Q: The target is a DUF982 domain-containing protein from Rhizobium, and the binder is an antibody Fv.

Target: MAVIRVDFGVTWSAPVHVRVGNGIRQEISGPDAALECLKHRWPEKRCELYAQARQLCLAAVCKHGSLERARQAFVNAAADAKMLA

Starting Fv: VH: QVQLVQSGAEVKKPGASVKVSCKASGYNIANEATNWMRQAPGQGLEWMGWILPRYDATTYADKFQGRVTFTLDTSISTAYMELSRLRSDDTAVYYCARPGSYSPGFEYWGQGTLVTVSS VL: DVVMTQSPLSLPVTLGQPASISCRSSQSLQDSDGNNFLHWYLQKPGQSPQLLIYLASNRASGVPDRFSGSGSGTDFTLKISRVEAEDVGVYYCMQTWAMPLTFGQGTKLEIK

This is the structural model for those sequences.
């Protein structure tokens, strides 16, 4: 099966690791956790990469879009926000 | 068994609004995106948008932005699509649909609701 | 918007003969895992659309094996190995790669 089963606990095969400021390194395991991070732990300055990450992660949790494309968009947004750890 | 049952056909005048219901059974409507499509007589399918209740997120196709509203009543497991400022070219069959558990395509469809807009 | 273009738009077929429907997208629908976010539907006369193929090549539950999908990137094909009377209707491809979700124009299959 080419598409991994998607429910509210969707997981990426490779998690994304982020850090907010000097905080503890956090593991983001899927697009639902990514949406929570984008909503609650993101810097106030939010650019197009943030908007793309949010949109693609929403599409993934809605079982329409690519799980891996959502992951890459989140990585790009996190890199831009200097949150990759 | 997943089932989507839509409200009955409607006849409206230009300028009016219509509200189509889509009652879901066999799953929790809050956990799945409900998509809306329409099909004008003899024409193809057109996606109108979705509502994702978990994140209170709604996406409308640009063509319908400003005229369409999606809502939910989770207590009766029902999604609604309201289209305002109706025109004759809004005459179409309106469908609700959701993806399958393993298929990103729309595995489950309502039976369709014909909305006729005529003077 | 991703534009989906089907050909042919009208497809008369003799019973028992094969049929082939093409769908082309204005941009690639393939992700880094090789999944293609292109799906096929059949709308029989007077009915709602029904899912035939998801992710370019996977048959939906209950779909006969005479239906197959292939292709990747921007070029996709739906094939029916032996057309039966119940296959009459309009076939649509649809992409879920990008919002807005978009359909092809439809291919009307009919028995000649």
């Amino acid at each position: 099966m080419a598409v991994i089963r998607v429910d509210f606990g969707v997981t990426w095969s490779a998690p994304v690791h982020v850090r907010v400021g000097n905080g503890i390194r956090q593991e983001i395991s899927g697009p639902d956790a990514a949406l929570e991070c984008l909503k609650h732990r993101w810097p106030e300055k939010r650019c197009e990469l943030y908007a793309q990450a949010r949109q693609l992660c929403l599409a993934a949790v809605c079982k329409h879009g690519s799980l891996e494309r959502a992951r890459q968009a989140f990585v790009n947004a996190a890199a831009d926000a200097k949150m990759l750890a | 068994q997943v089932q989507l049952v839509q409200s009955g056909a409607e006849v409206k005048k230009p300028g009016a609004s219509v509200k189509v219901s889509c009652k879901a059974s066999g799953y929790n409507i809050a956990n799945e995106a409900t998509n809306w499509m329409r099909q004008a007589p003899g024409q193809g399918l057109e996606w109108m948008g979705w509502i994702l209740p978990r994140y209170d997120a709604t996406t409308y196709a640009d063509k319908f932005q400003g005229r369409v509203t999606f809502t939910l009543d989770t207590s009766i497991s029902t999604a609604y699509m309201e289209l305002s400022r109706l025109r004759s070219d809004d005459t179409a069959v309106y469908y609700c649909a959701r993806p399958g558990s393993y298929s990103p395509g729309f595995e489950y469809w309502g039976q369709g609701t014909l909305v006729t807009v005529s003077s | 918007d991703v534009v989906m273009t089907q050909s042919p738009l009208s497809l008369p077929v003799t019973l028992g003969q094969p049929a082939s429907i093409s769908c082309r997208s204005s941009q690639s629908l393939q992700d880094s895992d090789g999944n293609n976010f292109l799906h096929w539907y059949l709308q029989k006369p007077g009915q709602s659309p029904q899912l035939l193929i998801y992710l370019a090549s996977n048959r939906a539950s209950g779909v006969p094996d005479r239906f197959s999908g292939s292709g990747s990137g921007t070029d996709f094909t739906l094939k029916i190995s032996r057309v039966e009377a119940e296959d009459v209707g309009v076939y649509y491809c649809m992409q879920t790669w990008a919002m807005p979700l978009t359909f092809g124009q439809g291919t009307k299959l009919e028995i000649k």

Where do they meet?

A: Around a target loop carrying Lys63, His64 and Ser66, and its flanking helices. Structures and binding changes alike come from a computational model, not from measurements. Numbering is sequential along each chain; binder residues are marked VH or VL, and the rest are the target's. The template is the best design so far.

Q: Does binding survive threonine in place of VH Ser103?

A: Yes, it is predicted intact, and the template stays. Either side chain at this CDR-H3 position only grazes Lys63.

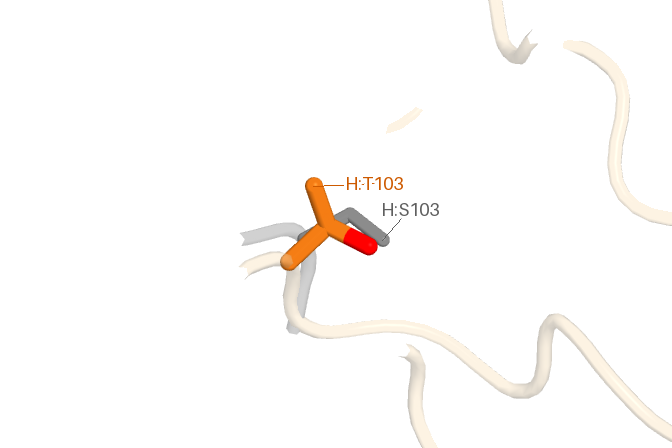
Threonine (orange) in place of VH Ser103 (gray), with no target residue, elsewhere blue, near enough to draw. Each close-up shows one of several predicted models, with close polar atoms joined by dashes; some don't hold up in repeat predictions, and the text doesn't count them.

Q: Is a mutant with leucine in place of VH Ala30, arginine in place of VH Tyr55 and tryptophan in place of VH Tyr102 worth synthesizing?

A: No, predicted binding is far worse. The tyrosines lie against Leu35, Val61 and Arg5, but the mutant cannot be placed reliably, so contacts cannot explain the drop.

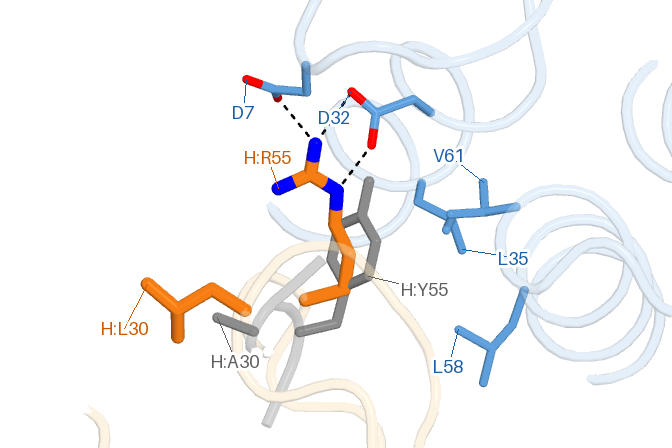
Arginine in place of VH Tyr55 and leucine in place of VH Ala30, with Leu35 and Val61.

Q: Are valine in place of VH Tyr55 and glutamate in place of VL Trp97 likely to make the binder stickier?

A: No, it is modelled as far less sticky, with an uncertain pose. Removing aromatic rings from both the Leu35–Val61 patch and Arg69 may cost too much packing.

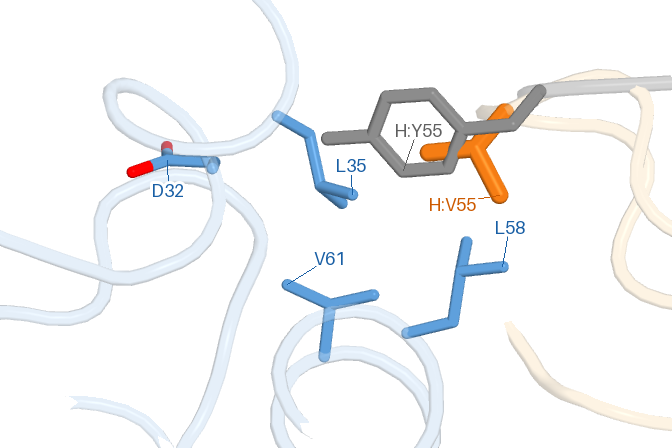
Valine in place of VH Tyr55, laid onto the template's pose, with Leu35, Leu58 and Val61.

Q: Should phenylalanine in place of VH Leu52 and threonine in place of VL Asp31 enhance or reduce affinity?

A: They are expected to reduce it sharply. The originals rest on Cys62 and hydrogen-bond to Ser66, respectively; without a dependable mutant structure, the cause stays open.

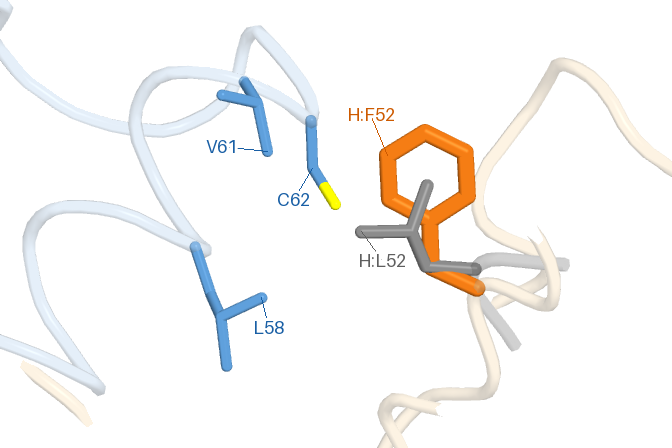
Phenylalanine in place of VH Leu52, with Leu58, Val61 and Cys62.

Q: Which binds tighter, the template or a mutant with glycine in place of VL Ser32 and leucine in place of VL Met99?

A: The mutant, by prediction, and it becomes the template. Where serine only brushes Glu68, glycine makes a backbone hydrogen bond, perhaps because CDR-L1 bends more freely. Leucine keeps methionine's contact with Gln55. Either edit could be responsible.

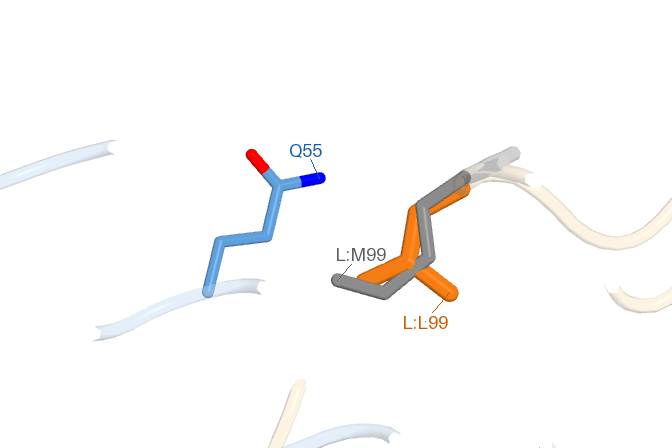
Leucine in place of VL Met99, with Gln55.

Q: How do tryptophan in place of VH Leu52 and valine in place of VH Arg54 rate for affinity?

A: Negative, the model suggests. Tryptophan keeps Cys62 and adds Phe8, while neither arginine nor valine grips anything. VH Tyr102 loses Arg5, so the bulkier ring may disturb nearby packing.

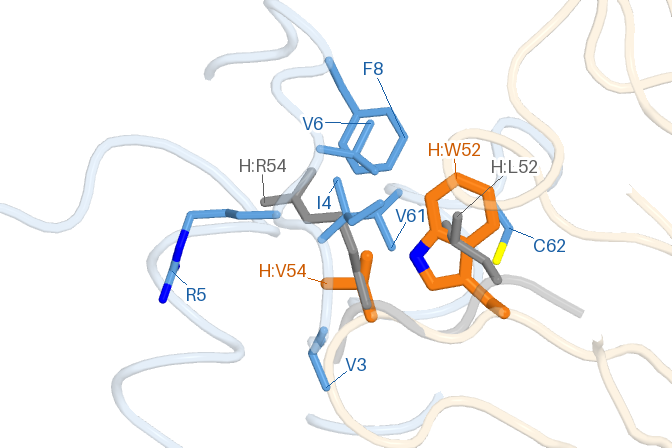
Tryptophan in place of VH Leu52 and valine in place of VH Arg54, with Arg5, Phe8 and Cys62.

Q: Does binding survive arginine in place of VH Pro104?

A: Yes, predicted binding improves, and the edit is kept. Proline skims Lys63 and His64, and arginine has no lasting partner, so the benefit looks indirect. Removing the rigid proline may let CDR-H3 resettle: VH Tyr102 leaves Arg5 for Ala60 and Lys63.

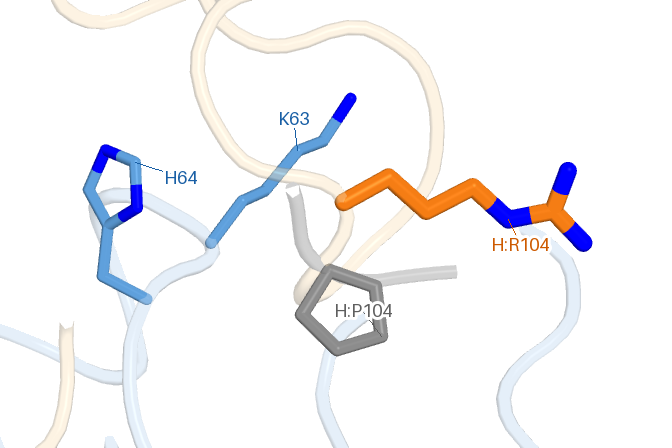
Arginine in place of VH Pro104, with Lys63 and His64.

Q: Is it worth making arginine in place of VH Phe106, serine in place of VL Gly32 and lysine in place of VL Leu99?

A: No, computed binding is much weaker. Lysine still meets Gln55, but arginine gives up the ring's contact with His64, and serine loses the bond to Glu68. The binder shifts, breaking the salt bridge from VH Glu32 to Lys63.

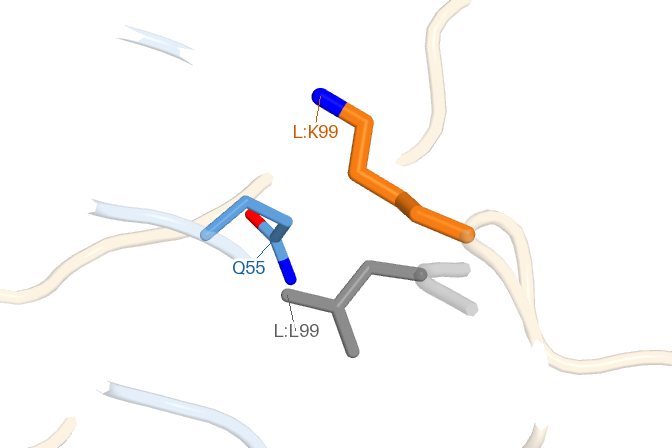
Lysine in place of VL Leu99, with Gln55.

Q: Would histidine in place of both VH Ser103 and VH Phe106, plus asparagine in place of VL Asp31, make it stickier?

A: No, less sticky is the prediction. Asparagine keeps the Ser66 hydrogen bond and removes a negative charge beside Glu68. The histidines, however, lose a backbone bond to Lys63 and snug contact with His64, which may outweigh that relief.

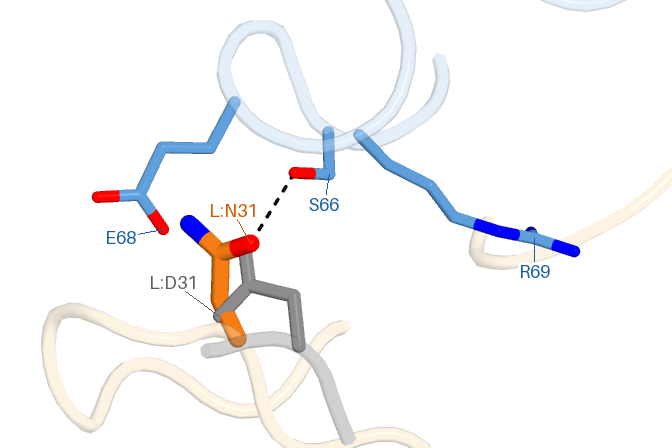
Asparagine in place of VL Asp31, with Ser66, Glu68 and Arg69.

Q: Are histidine in place of VH Asn35, tyrosine in place of VH Leu52 and serine in place of VL Asp31 enhancing or reducing?

A: They are expected to be strongly reducing. Histidine engages His64 and tyrosine retains Val61 and Cys62, but serine, perhaps too short, loses the Ser66 bond. VH Tyr102 also loses its bond to the His64 backbone.

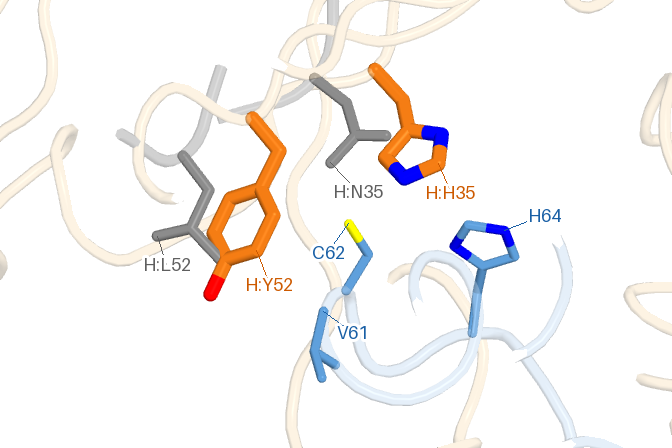
Tyrosine in place of VH Leu52 and histidine in place of VH Asn35, with Val61, Cys62 and His64.

Q: Compare the template with a mutant carrying serine in place of VH Thr58 and threonine in place of both VH Ser103 and VL Pro100. Which binds tighter?

A: The mutant is predicted to, and all three edits carry forward. VH Thr103 keeps serine's backbone bond to Lys63, while the other two positions have no stable contact before or after. The gain may come from a shifted pose, which settles VH Trp50 and VH Tyr55 onto hydrophobic Leu58, and the tyrosine onto Leu35 too.

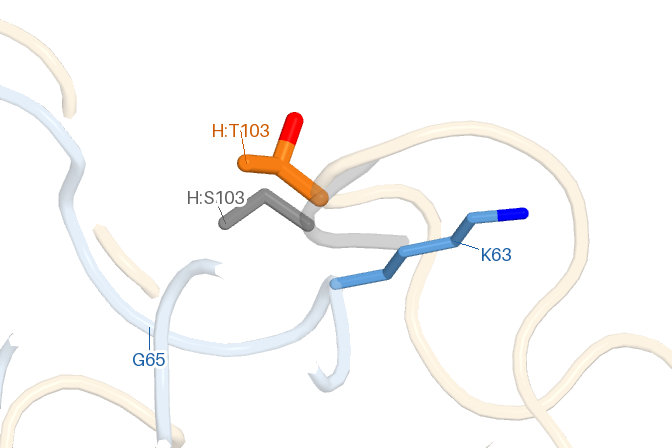
Threonine in place of VH Ser103, with Lys63 and Gly65.

Q: How do proline in place of VH Leu52, aspartate in place of VH Tyr55 and valine in place of VL Leu101 rate?

A: Negative for predicted affinity. Aspartate abandons tyrosine's hydrophobic patch and its hydrogen bond to Asp32, while the smaller proline and valine scarcely reach Cys62 and His64. The binder moves, and a new salt bridge from VH Asp56 to Lys39 apparently cannot compensate.

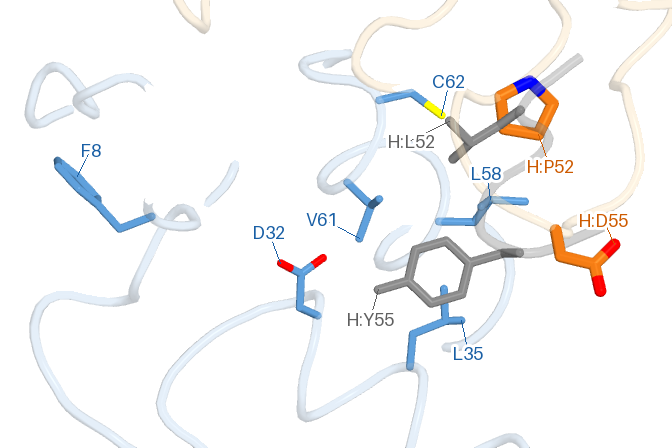
Aspartate in place of VH Tyr55 and proline in place of VH Leu52, with Asp32, Leu35, Leu58 and Cys62.

Q: Does binding survive leucine in place of VH Pro99 and serine in place of VH Thr103 intact?

A: No, it weakens in the model. Both positions keep their hold on Lys63, and leucine adds His64. But VL Thr96 loses its bond to the His64 backbone, so leucine may be nudging that loop.

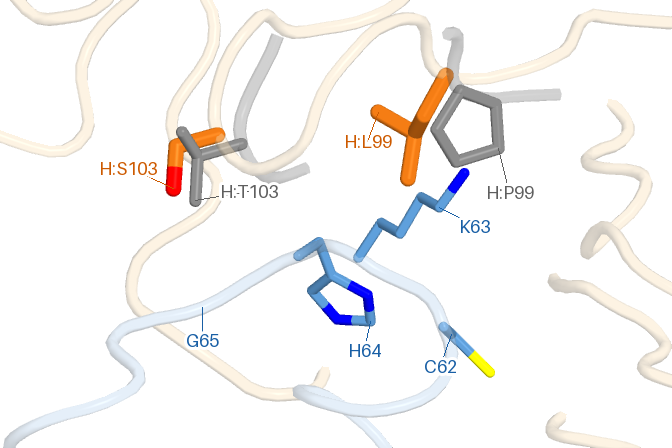
Leucine in place of VH Pro99 and serine in place of VH Thr103, with Lys63 and His64.

Q: Is glutamate in place of VL Trp97 worth synthesizing alone?

A: No, it is expected to bind worse. Glutamate keeps the contact and backbone bond with Arg69 and even adds a salt bridge, but VH Trp50 loses His64. A broad ring may suit this arginine better than a charge that must shed water.

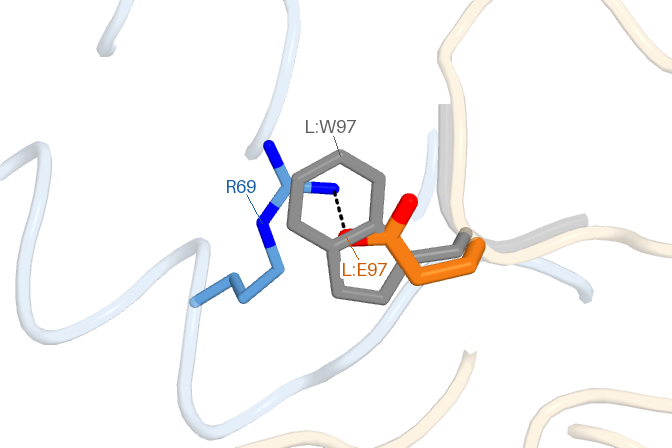
Glutamate in place of VL Trp97, with Arg69.

Q: Do isoleucine in place of VH Glu32 and asparagine in place of VL Asp31 make it stickier?

A: No, it is computed to be far less sticky. Isoleucine forfeits the Lys63 salt bridge, a plausible cause. Asparagine still bonds to Ser66, though it cannot be cleared, since both mutants carrying it fall behind.

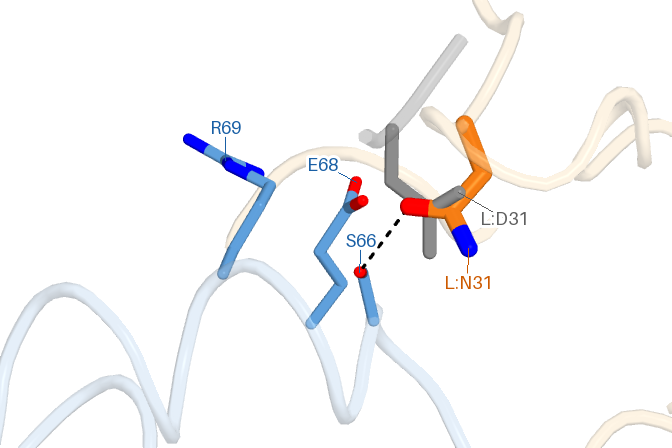
Asparagine in place of VL Asp31, with Ser66, Glu68 and Arg69.

Q: Would asparagine in place of VL Asp33 and arginine in place of VL Phe37 enhance or reduce affinity?

A: A large reduction is expected. Asparagine turns a Glu68 contact into a hydrogen bond, and arginine bonds to the backbone of Lys63 and Gly65. Yet Ser66 loses both the phenyl ring and its bond from VL Asp31, and VH Thr103 releases Lys63, seemingly a poor trade.

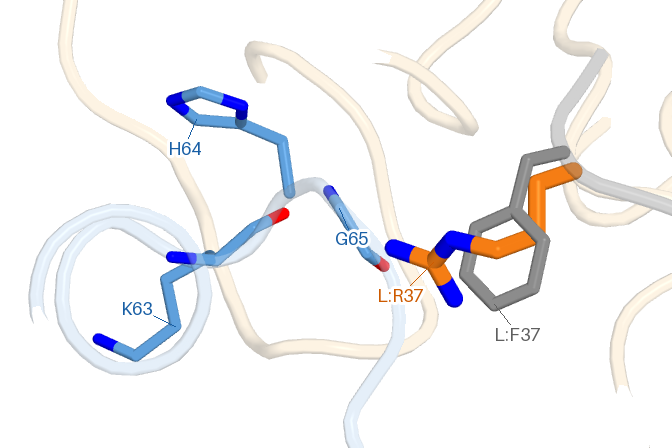
Arginine in place of VL Phe37, the template laid onto the new pose, with Lys63, His64 and Gly65.

Q: Which binds tighter, the template or a mutant with serine in place of VH Tyr102 and isoleucine in place of VL Leu99?

A: Neither; they are predicted about equal, so the template stays. Serine drops tyrosine's contacts with Val10, Lys63, Gly65 and Leu67, and isoleucine keeps Gln55 but not Leu56. The contacts do not explain why this costs so little.

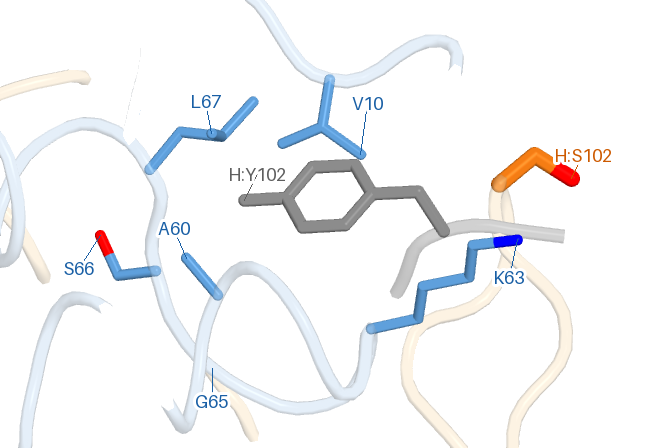
Serine in place of VH Tyr102, with Val10, Lys63, Gly65 and Leu67.

Q: Which design is best overall?

A: The current template, with VH Ser58, VH Thr103, VH Arg104, VL Gly32, VL Leu99 and VL Thr100. Its interface is confidently modelled, and its predicted binding far exceeds the starting design's.

Final Fv: VH: QVQLVQSGAEVKKPGASVKVSCKASGYNIANEATNWMRQAPGQGLEWMGWILPRYDASTYADKFQGRVTFTLDTSISTAYMELSRLRSDDTAVYYCARPGSYTRGFEYWGQGTLVTVSS VL: DVVMTQSPLSLPVTLGQPASISCRSSQSLQDGDGNNFLHWYLQKPGQSPQLLIYLASNRASGVPDRFSGSGSGTDFTLKISRVEAEDVGVYYCMQTWALTLTFGQGTKLEIK

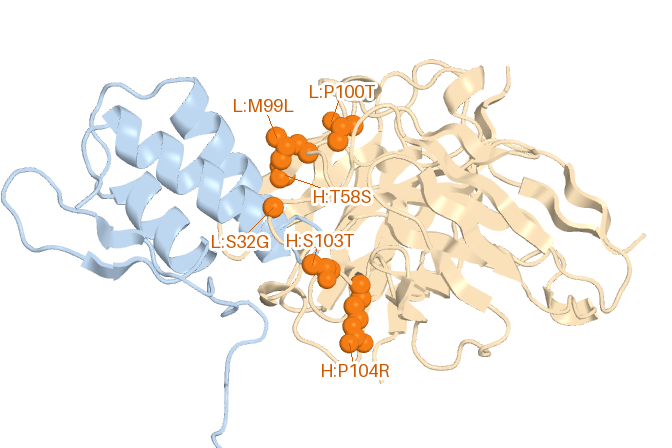
The final complex, target pale blue and binder pale orange, with changed side chains as orange spheres.

Q: What does this target want from a binder?

A: The predictions favor surrounding its loop: an acid at VH Glu32 for Lys63, close packing from VH Trp50, VL Thr96 and VL Leu101 around His64, and a hydrogen-bond acceptor and a ring, VL Asp31 and VL Phe37, at Ser66. On the helices they favor aromatics, VH Tyr55 over Leu35, Leu58 and Val61 and VL Trp97 against Arg69, with medium-sized, hydrophobic VH Leu52 on Cys62. Edits without direct contacts, such as VH Arg104, can also help.

They disfavor mutants that resize VH Leu52, remove the acid facing Lys63, or swap those aromatics or VH Phe106 for charged residues, even when new polar bonds appear. Most of these edits come in groups, so individual preferences remain inferences.